The target was an antibiotic biosynthesis monooxygenase from an Actinomycetes bacterium: MFALVVRFELRPEAVDDFDSLTSRTLAGIRADEGGTLLYVAARIADAPCSRVFMEIYSDRDAFDTHEQSSHTRRFLAERETMIESYRVEFLEPIDGKFPTW

The starting binder was a 118-residue nanobody: QVQLQESGGGLVQAGGSLRLSCAASGTIYSTDSTGWYRQAPGKEREFVATILYDGTTAYADSVKGRFTISRDNAKNTVYLQMNSLKPEDTAVYYCAVWKFEEGGKRYWGQGTQVTVSS

The two are predicted to dock like this:
């Protein structure tokens, strides 16, 4: 598995736009990405202008497929108008229970 | 490590054009993005434009239709063509690279001054 966590710091005026862009990106992920095992966008309770994405792919090739998709290319370009910064932690899963939703 | 060198700034009259260059020393990977930012005196640094490795772009609303970002992967260089310049575009322009595989670390150039006179 190939896994990462991304924390975004958003411009306050762009929070709603970022959530909308995320929702449209997730629509593409659901429709086209069989190798994307988990993709969750989350709020942080005490940080209204921050978001965390939790991402797990079957392998590096599945991640590369996600990165090359049109919905992801749009997200990667357009988010630059909305974010102040981001941080990525690359993860090696050691155990887990996956959701069924 | 990446080092970035901007060039092409200067003084220009309103309505004029300038082309900025950002030459990178070091490897830019397909997962990285390169962008232009600007900082006017007394203001926060703000986003101008970005270009992904595959040529996908996005722009701040204030520059759409006037500025064009492009890249030459063979020269490891990104350009900003600035047309229809306005006094409000006066700022120090910075090139930056977001290094995805370094956890999203952003490297900055030293900046180049653009001054637009009325």
């Amino acid at each position: 598995m190939f896994a990462l966590v991304v924390r975004f710091e958003l411009r306050p005026e762009a929070v709603d736009d970022f959530d909308s862009l995320t929702s449209r990106t997730l629509a593409g992920i659901r429709a086209d990405e069989g190798g994307t095992l988990l993709y969750v966008a989350a709020r942080i309770a005490d940080a209204p202008c921050s978001r965390v994405f939790m991402e797990i792919y079957s392998d590096r090739d599945a991640f590369d497929t996600h990165e090359q998709s049109s919905h992801t290319r749009r997200f990667l370009a357009e988010r630059e108008t909305m974010i102040e910064s981001y941080r990525v932690e690359f993860l090696e899963p050691i155990d887990g229970k996956f959701p069924t939703w | 490590q990446v080092q970035l060198q901007e060039s092409g700034g200067g003084l220009v009259q309103a309505g004029g054009s300038l082309r900025l260059s950002c030459a990178a020393s070091g490897t830019i990977y397909s997962t990285d993005s390169t962008g232009w930012y600007r900082q006017a005196p007394g203001k926060e640094r703000e986003f101008v434009a970005t270009i992904l490795y595959d040529g996908t772009t996005a722009y701040a609303d204030s520059v759409k239709g006037r500025f064009t970002i492009s890249r030459d992967n063979a020269k490891n260089t990104v350009y900003l063509q600035m047309n229809s310049l306005k006094p409000e575009d006066t700022a120090v322009y910075y090139c930056a690279v977001w290094k995805f595989e370094e956890g999203g670390k952003r490297y900055w150039g030293q900046g180049t001054q653009v001054t637009v006179s009325s």

All structures and outcomes here were computed, not measured, and real binding may differ. Numbering runs sequentially along each chain and follows no antibody scheme.

The site spanned helices and strands. On the helical side, binder F47, T50, L52 and A58 covered target R73, L76, A77, E80 and T81. Binder Y37 and W98 hydrogen-bonded to target E80, while binder D54 and E101 formed salt bridges with target R73 and R60, respectively. The CDR3 loop reached the strands, setting F100 against a hydrophobic patch of target L4, F63, V88 and F90.

Each mutant was compared with the parent sequence, the best design up to that point. All substitutions were in the binder.

## Mutant 1

L52N, W98T and G103L gave a large predicted loss of affinity. L52 had rested on target R73, L76 and A77, W98 had lain against target S85 and Y86, and G103 had shared a backbone hydrogen bond with target V88. The mutant could not be placed reliably, so the loss of nonpolar surface at 52 and 98 was only a possible cause.

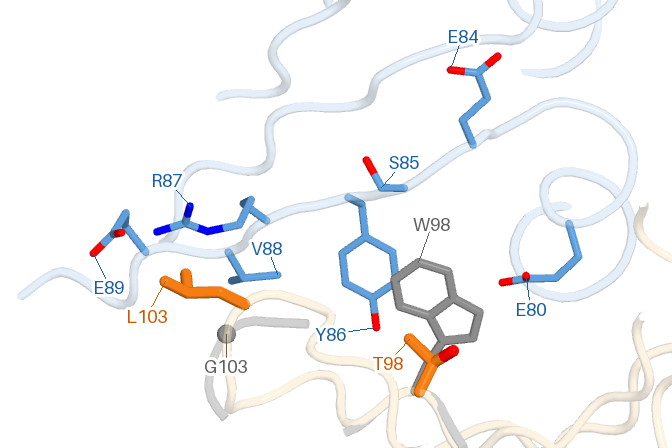
G103L and W98T are overlaid on the parent pose near target E80, Y86 and V88, with old side chains gray, new ones orange and target residues blue. Only one of the repeated predictions is pictured each time, with dashes for its possible hydrogen bonds; the text counts only contacts that most of the models share.

## Mutant 2

The T31I, L52R, G103Q mutant was predicted to bind far less tightly than the parent sequence. T31 had only grazed target E67. No dependable pose emerged, but arginine at 52 may have been unwelcome beside the positive charge of target R73.

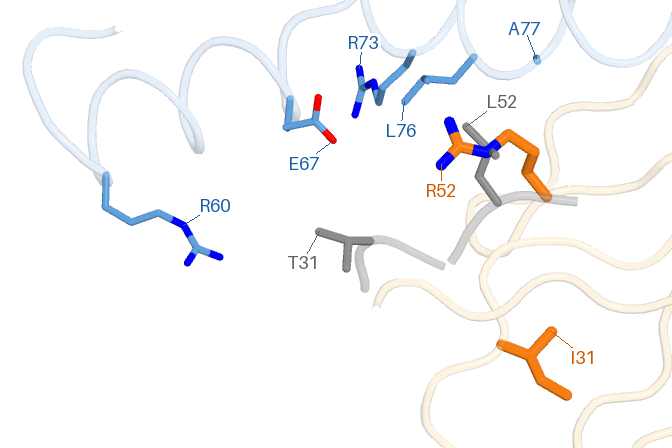
L52R and T31I are shown with target E67, R73, L76 and A77.

## Mutant 3

Modeling suggested that, upon L52I, A58F and Y59N, the binder lost much of its affinity. A58 had sat against target A77, and Y59 had brushed target T81. A phenyl ring may not have fitted where a methyl group had, although the new contacts were uncertain.

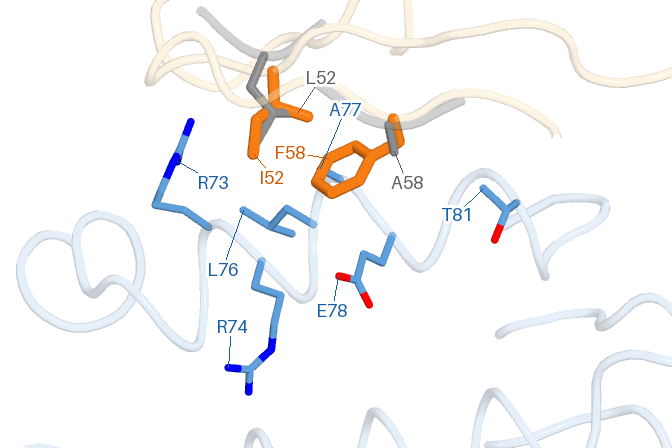
A58F and L52I are overlaid on the parent pose beside target R73, L76 and A77.

## Mutant 4

The W98R, F100W, G103A form performed far worse than the parent sequence in the prediction. All three positions had touched the target strands, and no clear arrangement replaced those contacts. Tryptophan might have crowded the hydrophobic patch, or alanine might have disfavored a backbone shape open to glycine.

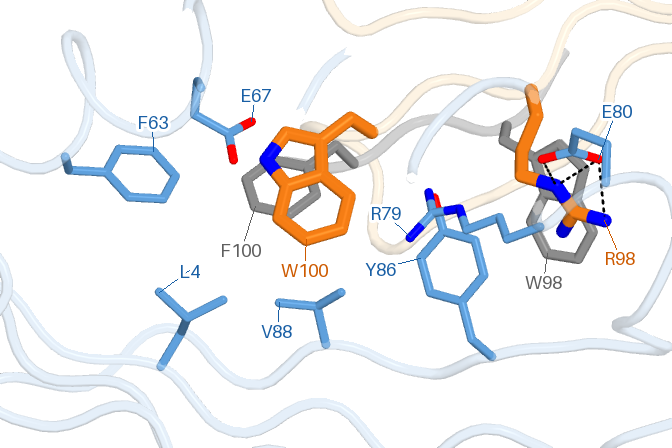
F100W and W98R are shown with target L4, F63, E80 and Y86.

## Mutant 5

The bottom line on T31E, F100A and G103V was much poorer predicted binding. Alanine removed the ring that had covered the hydrophobic patch, and glutamate at 31 could have repelled target E67. Without a trustworthy pose, both explanations remained inferences.

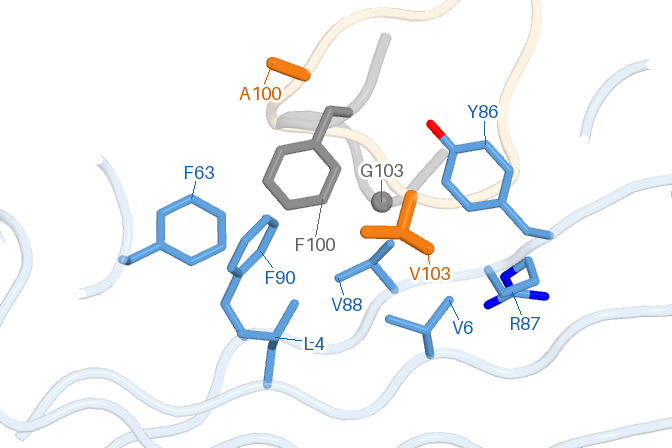
F100A and G103V are overlaid on the parent pose near target L4, F63, V88 and F90.

## Mutant 6

The computed verdict on L52G, T56P and F100N was strongly detrimental. T56 had only skimmed target R73 and A77, but L52 and F100 had supplied nonpolar packing on both sides of the site. Removing the two together may explain why the binder found no convincing position.

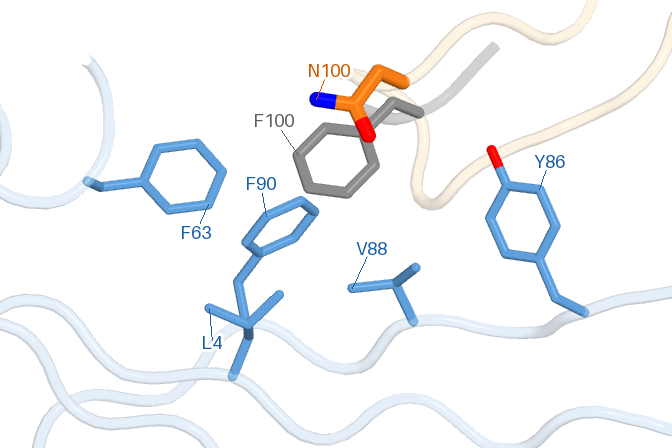
F100N is overlaid on the parent pose among target L4, F63, V88 and F90.

## Mutant 7

For Y53F, F100H and G104N, the predicted outcome was a steep fall in affinity. Y53 had lightly touched target R73, and G104 target Y86 and V88. The new geometry was unresolved, but histidine, although aromatic, may have been too polar for the patch under F100.

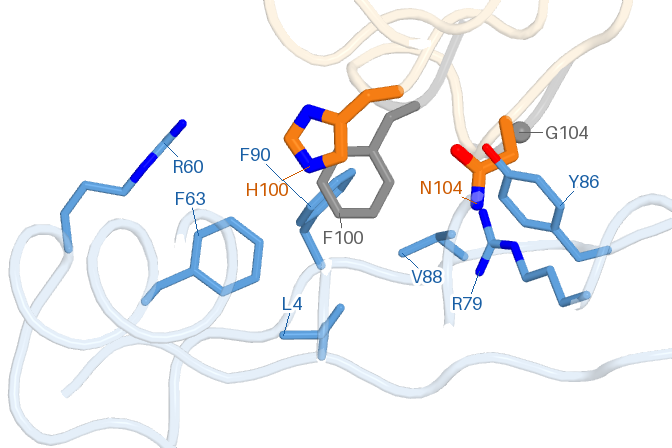
F100H and G104N are overlaid on the parent pose near target F63, Y86 and V88.

## Mutant 8

With S33K, T50K and T56E, the modeled complex was far weaker than that of the parent sequence. T50 had lain against target A77 and E80, with S33 just reaching E80. Lysines near a glutamate look attractive, yet no reliable pose formed, perhaps because the long side chains lacked room.

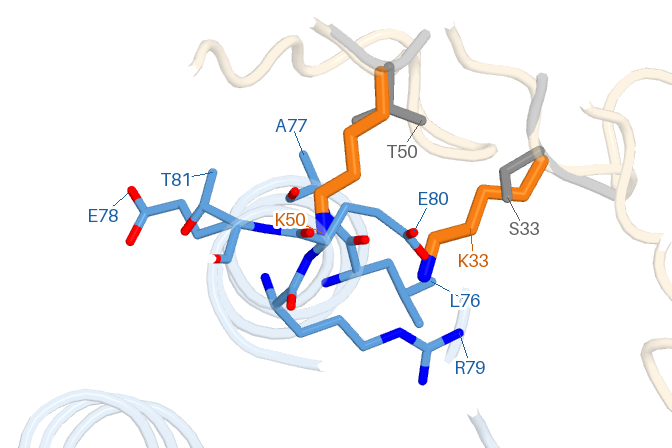
T50K and S33K are overlaid on the parent pose beside target A77 and E80.

## Mutant 9

Upon L52F, E101D and G104N, modeling suggested a sharp loss of affinity. The binder's placement became doubtful. The rigid ring at 52 may have fitted the target helix less well than leucine, while the shorter aspartate may have fallen short of target R60.

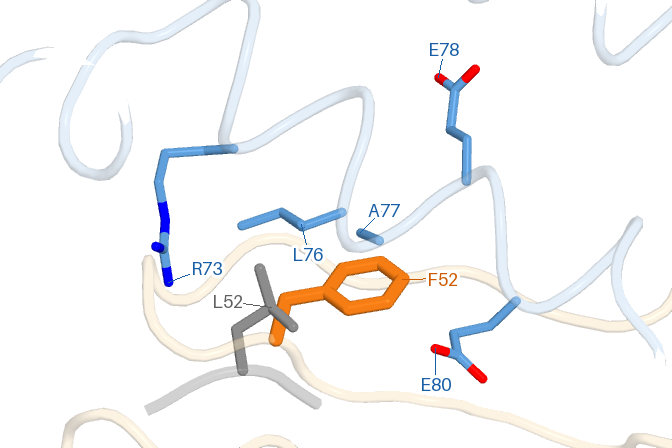
L52F is overlaid on the parent pose against target R73, L76 and A77.

## Mutant 10

The T50W, T56D, F100S form was predicted to fare far worse than the parent sequence, which was still the starting design. Its contacts could not be established. Plausibly, tryptophan overfilled the space beside target A77 and E80 while serine left the hydrophobic patch uncovered.

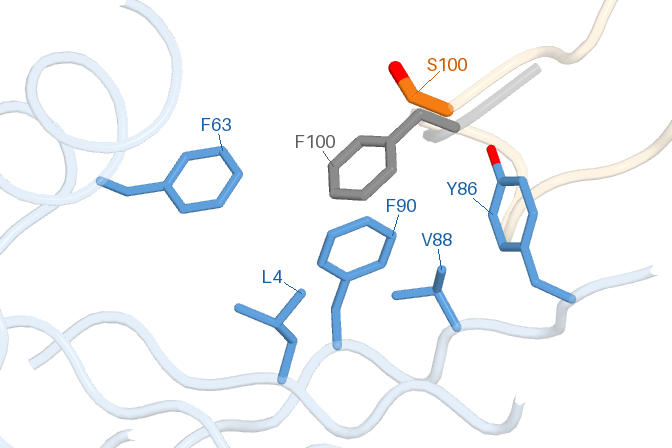
F100S is overlaid on the parent pose near target L4, F63, V88 and F90.

## Mutant 11

T31N, T57A and W98R improved predicted binding, and all three were carried forward in the new parent sequence. Where T31 had grazed target E67, N31 packed against it and formed a hydrogen bond. R98 replaced tryptophan's hydrogen bond to target E80 with a salt bridge and still lay against target Y86, though no longer S85. Position 57 remained marginal to target A77.

Nearby contacts shifted too. Binder S33 gained packing and a hydrogen bond with target E80, binder Y37 lost its bond to E80, and the backbone of binder S30 bonded to target R73. Better pairing with the two target glutamates probably helped, though no substitution was tested alone. W98R had also appeared in mutant 4, which suggested that the loss there depended on its companions.

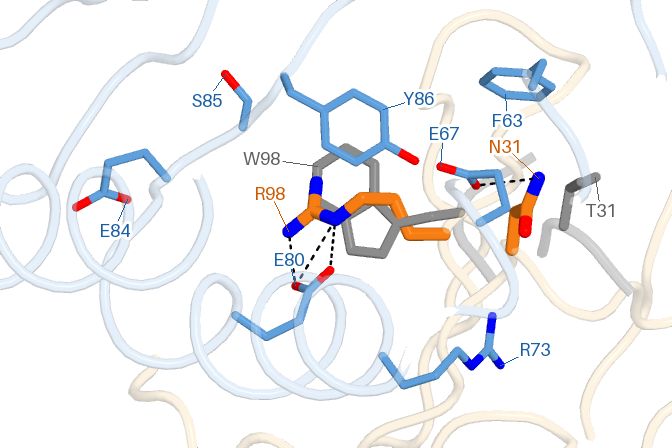
W98R and T31N are shown with target E67, E80 and Y86.

## Mutant 12

L52S, Y53F and F100N were judged highly detrimental to predicted binding. In the new parent sequence, L52 still lay on the helix, and F100 touched target Y86 as well as its original patch. As in mutant 6, replacing both hydrophobic side chains left no credible pose, probably through lost packing.

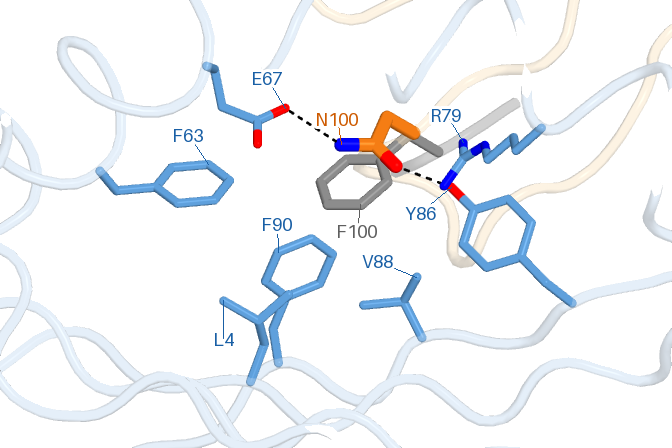
F100N is shown with target L4, F63, Y86, V88 and F90.

## Mutant 13

S33D, A57V and G103L brought a large computed loss of affinity. S33 had been hydrogen-bonded to target E80, so aspartate would have put two negative charges together. Leucine might also have disturbed the backbone bond from 103 to target V88, but the structure was too uncertain to tell.

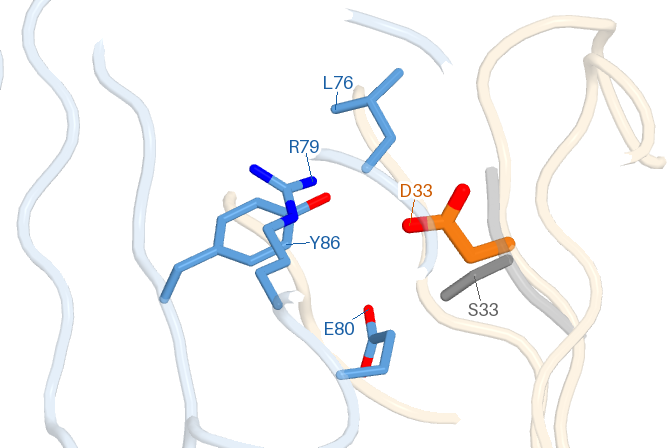
S33D is overlaid on the parent pose beside target R79, E80 and Y86.

## Mutant 14

The D54N, A58T, R106W mutant was expected to bind much less tightly than the parent sequence. Asparagine removed the charge that had paired with target R73, and threonine added a branch where A58 had met target A77 and E78. R106 had been only in glancing contact with target E84. No firm pose showed which change mattered.

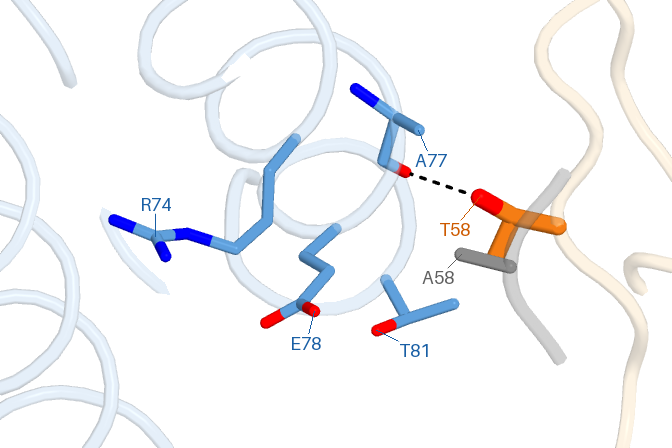
A58T is shown with target R74, A77, E78 and T81.

## Mutant 15

Modeling indicated that A58M, F100Y and G103Y cost the binder much of its affinity. Each enlarged a residue already touching the target, and the binding geometry became unclear. Crowding was one possibility, and another was the cost of burying a hydroxyl at 100 among nonpolar neighbors.

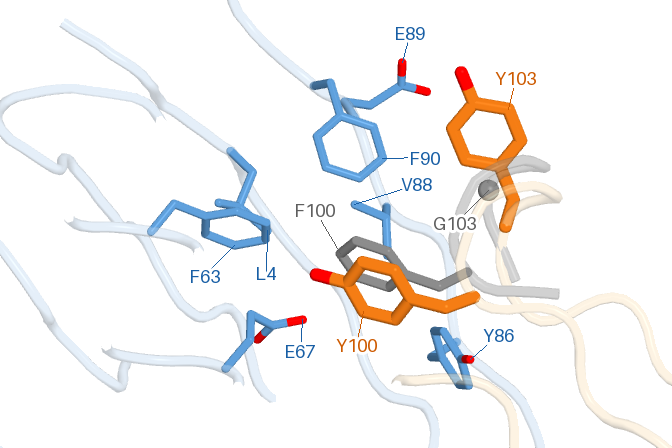
F100Y and G103Y are shown with target L4, F63, V88 and F90.

## Mutant 16

The N31D, A58I, Y59F form fell far below the parent sequence in predicted binding. Unlike asparagine, a charged aspartate side chain cannot donate a hydrogen bond to target E67 and would tend to repel it. Isoleucine may also have crowded target A77 and E78, although the new contacts could not be read.

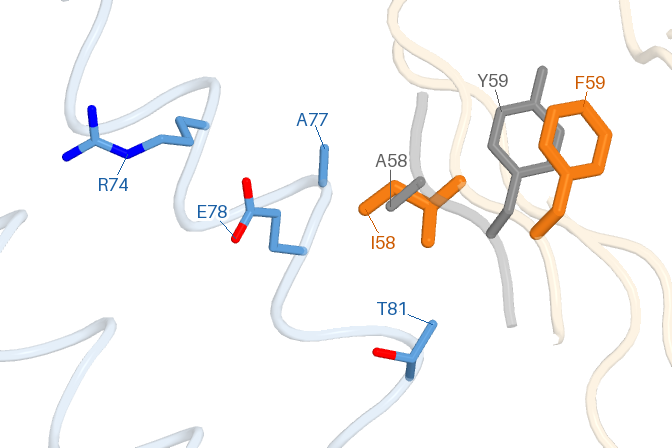
A58I and Y59F are shown with target A77, E78 and T81.

## Mutant 17

The net result of T50K, L52R and D54Y was much poorer computed binding. The parent sequence had met the target helix with close packing and a salt bridge to R73. Removing the acidic partner and adding two long, positive side chains plausibly spoiled that match, and no well-defined complex remained.

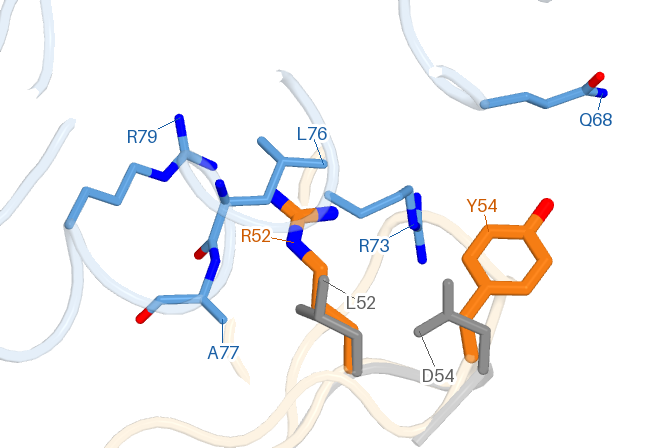
L52R and D54Y are overlaid on the parent pose near target R73, L76 and A77.

## Mutant 18

The computed verdict on Y53L, A57Y and E101R was beneficial, and all three were kept. L53 gave up tyrosine's slight contact with target R73, while Y57, like alanine, only brushed target A77. In the parent sequence, E101 had merely grazed target F90, without its original salt bridge. R101 lay near target R60, a pairing of like charges that would normally be unfavorable. These contacts did not explain the gain.

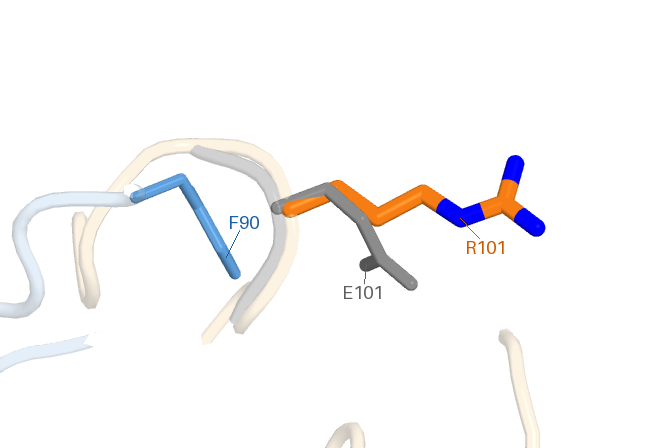
E101R is shown with target F90.

## The resulting design

Mutant 18 was the best overall, with far better predicted binding than the start. It carried T31N, Y53L, T57Y, W98R and E101R: QVQLQESGGGLVQAGGSLRLSCAASGTIYSNDSTGWYRQAPGKEREFVATILLDGTYAYADSVKGRFTISRDNAKNTVYLQMNSLKPEDTAVYYCAVRKFREGGKRYWGQGTQVTVSS

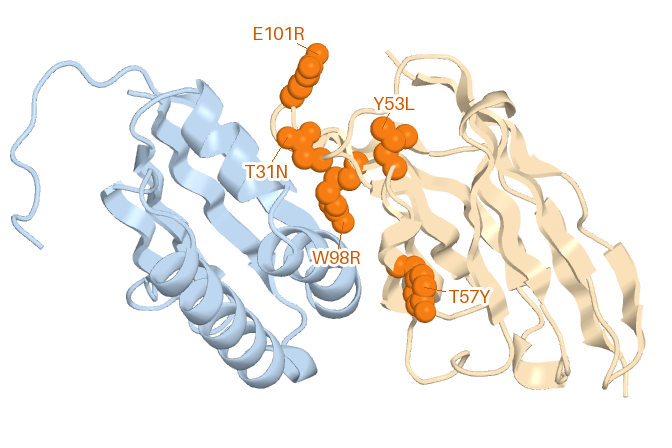
The whole final complex is shown with the target pale blue, the binder pale orange and side chains that differ from the start as orange spheres.

The predictions favored a binder with two hydrophobic contacts: F100 on target L4, F63, V88 and F90, and L52 on target R73, L76 and A77. Around these, they favored complementary polar groups, with a hydrogen-bond donor at 31 for target E67, arginine at 98 and serine at 33 for target E80, and aspartate at 54 for target R73. Compact T50 and A58 lay along the helix beside framework F47. At the strands, binder G103 and R106 bonded to the backbone of target V88 and E84, respectively.

The predictions argued against bulk at binder positions 50, 58 and 103, acids facing target E67 or E80, and a positive charge at 52. Every mutant that replaced L52, F100 or G103 fared far worse, even when the replacement was conservative. Because substitutions always came in threes, these preferences were inferred from combinations. Binder positions 53, 57 and 101 accepted very different side chains and appeared to offer the most freedom.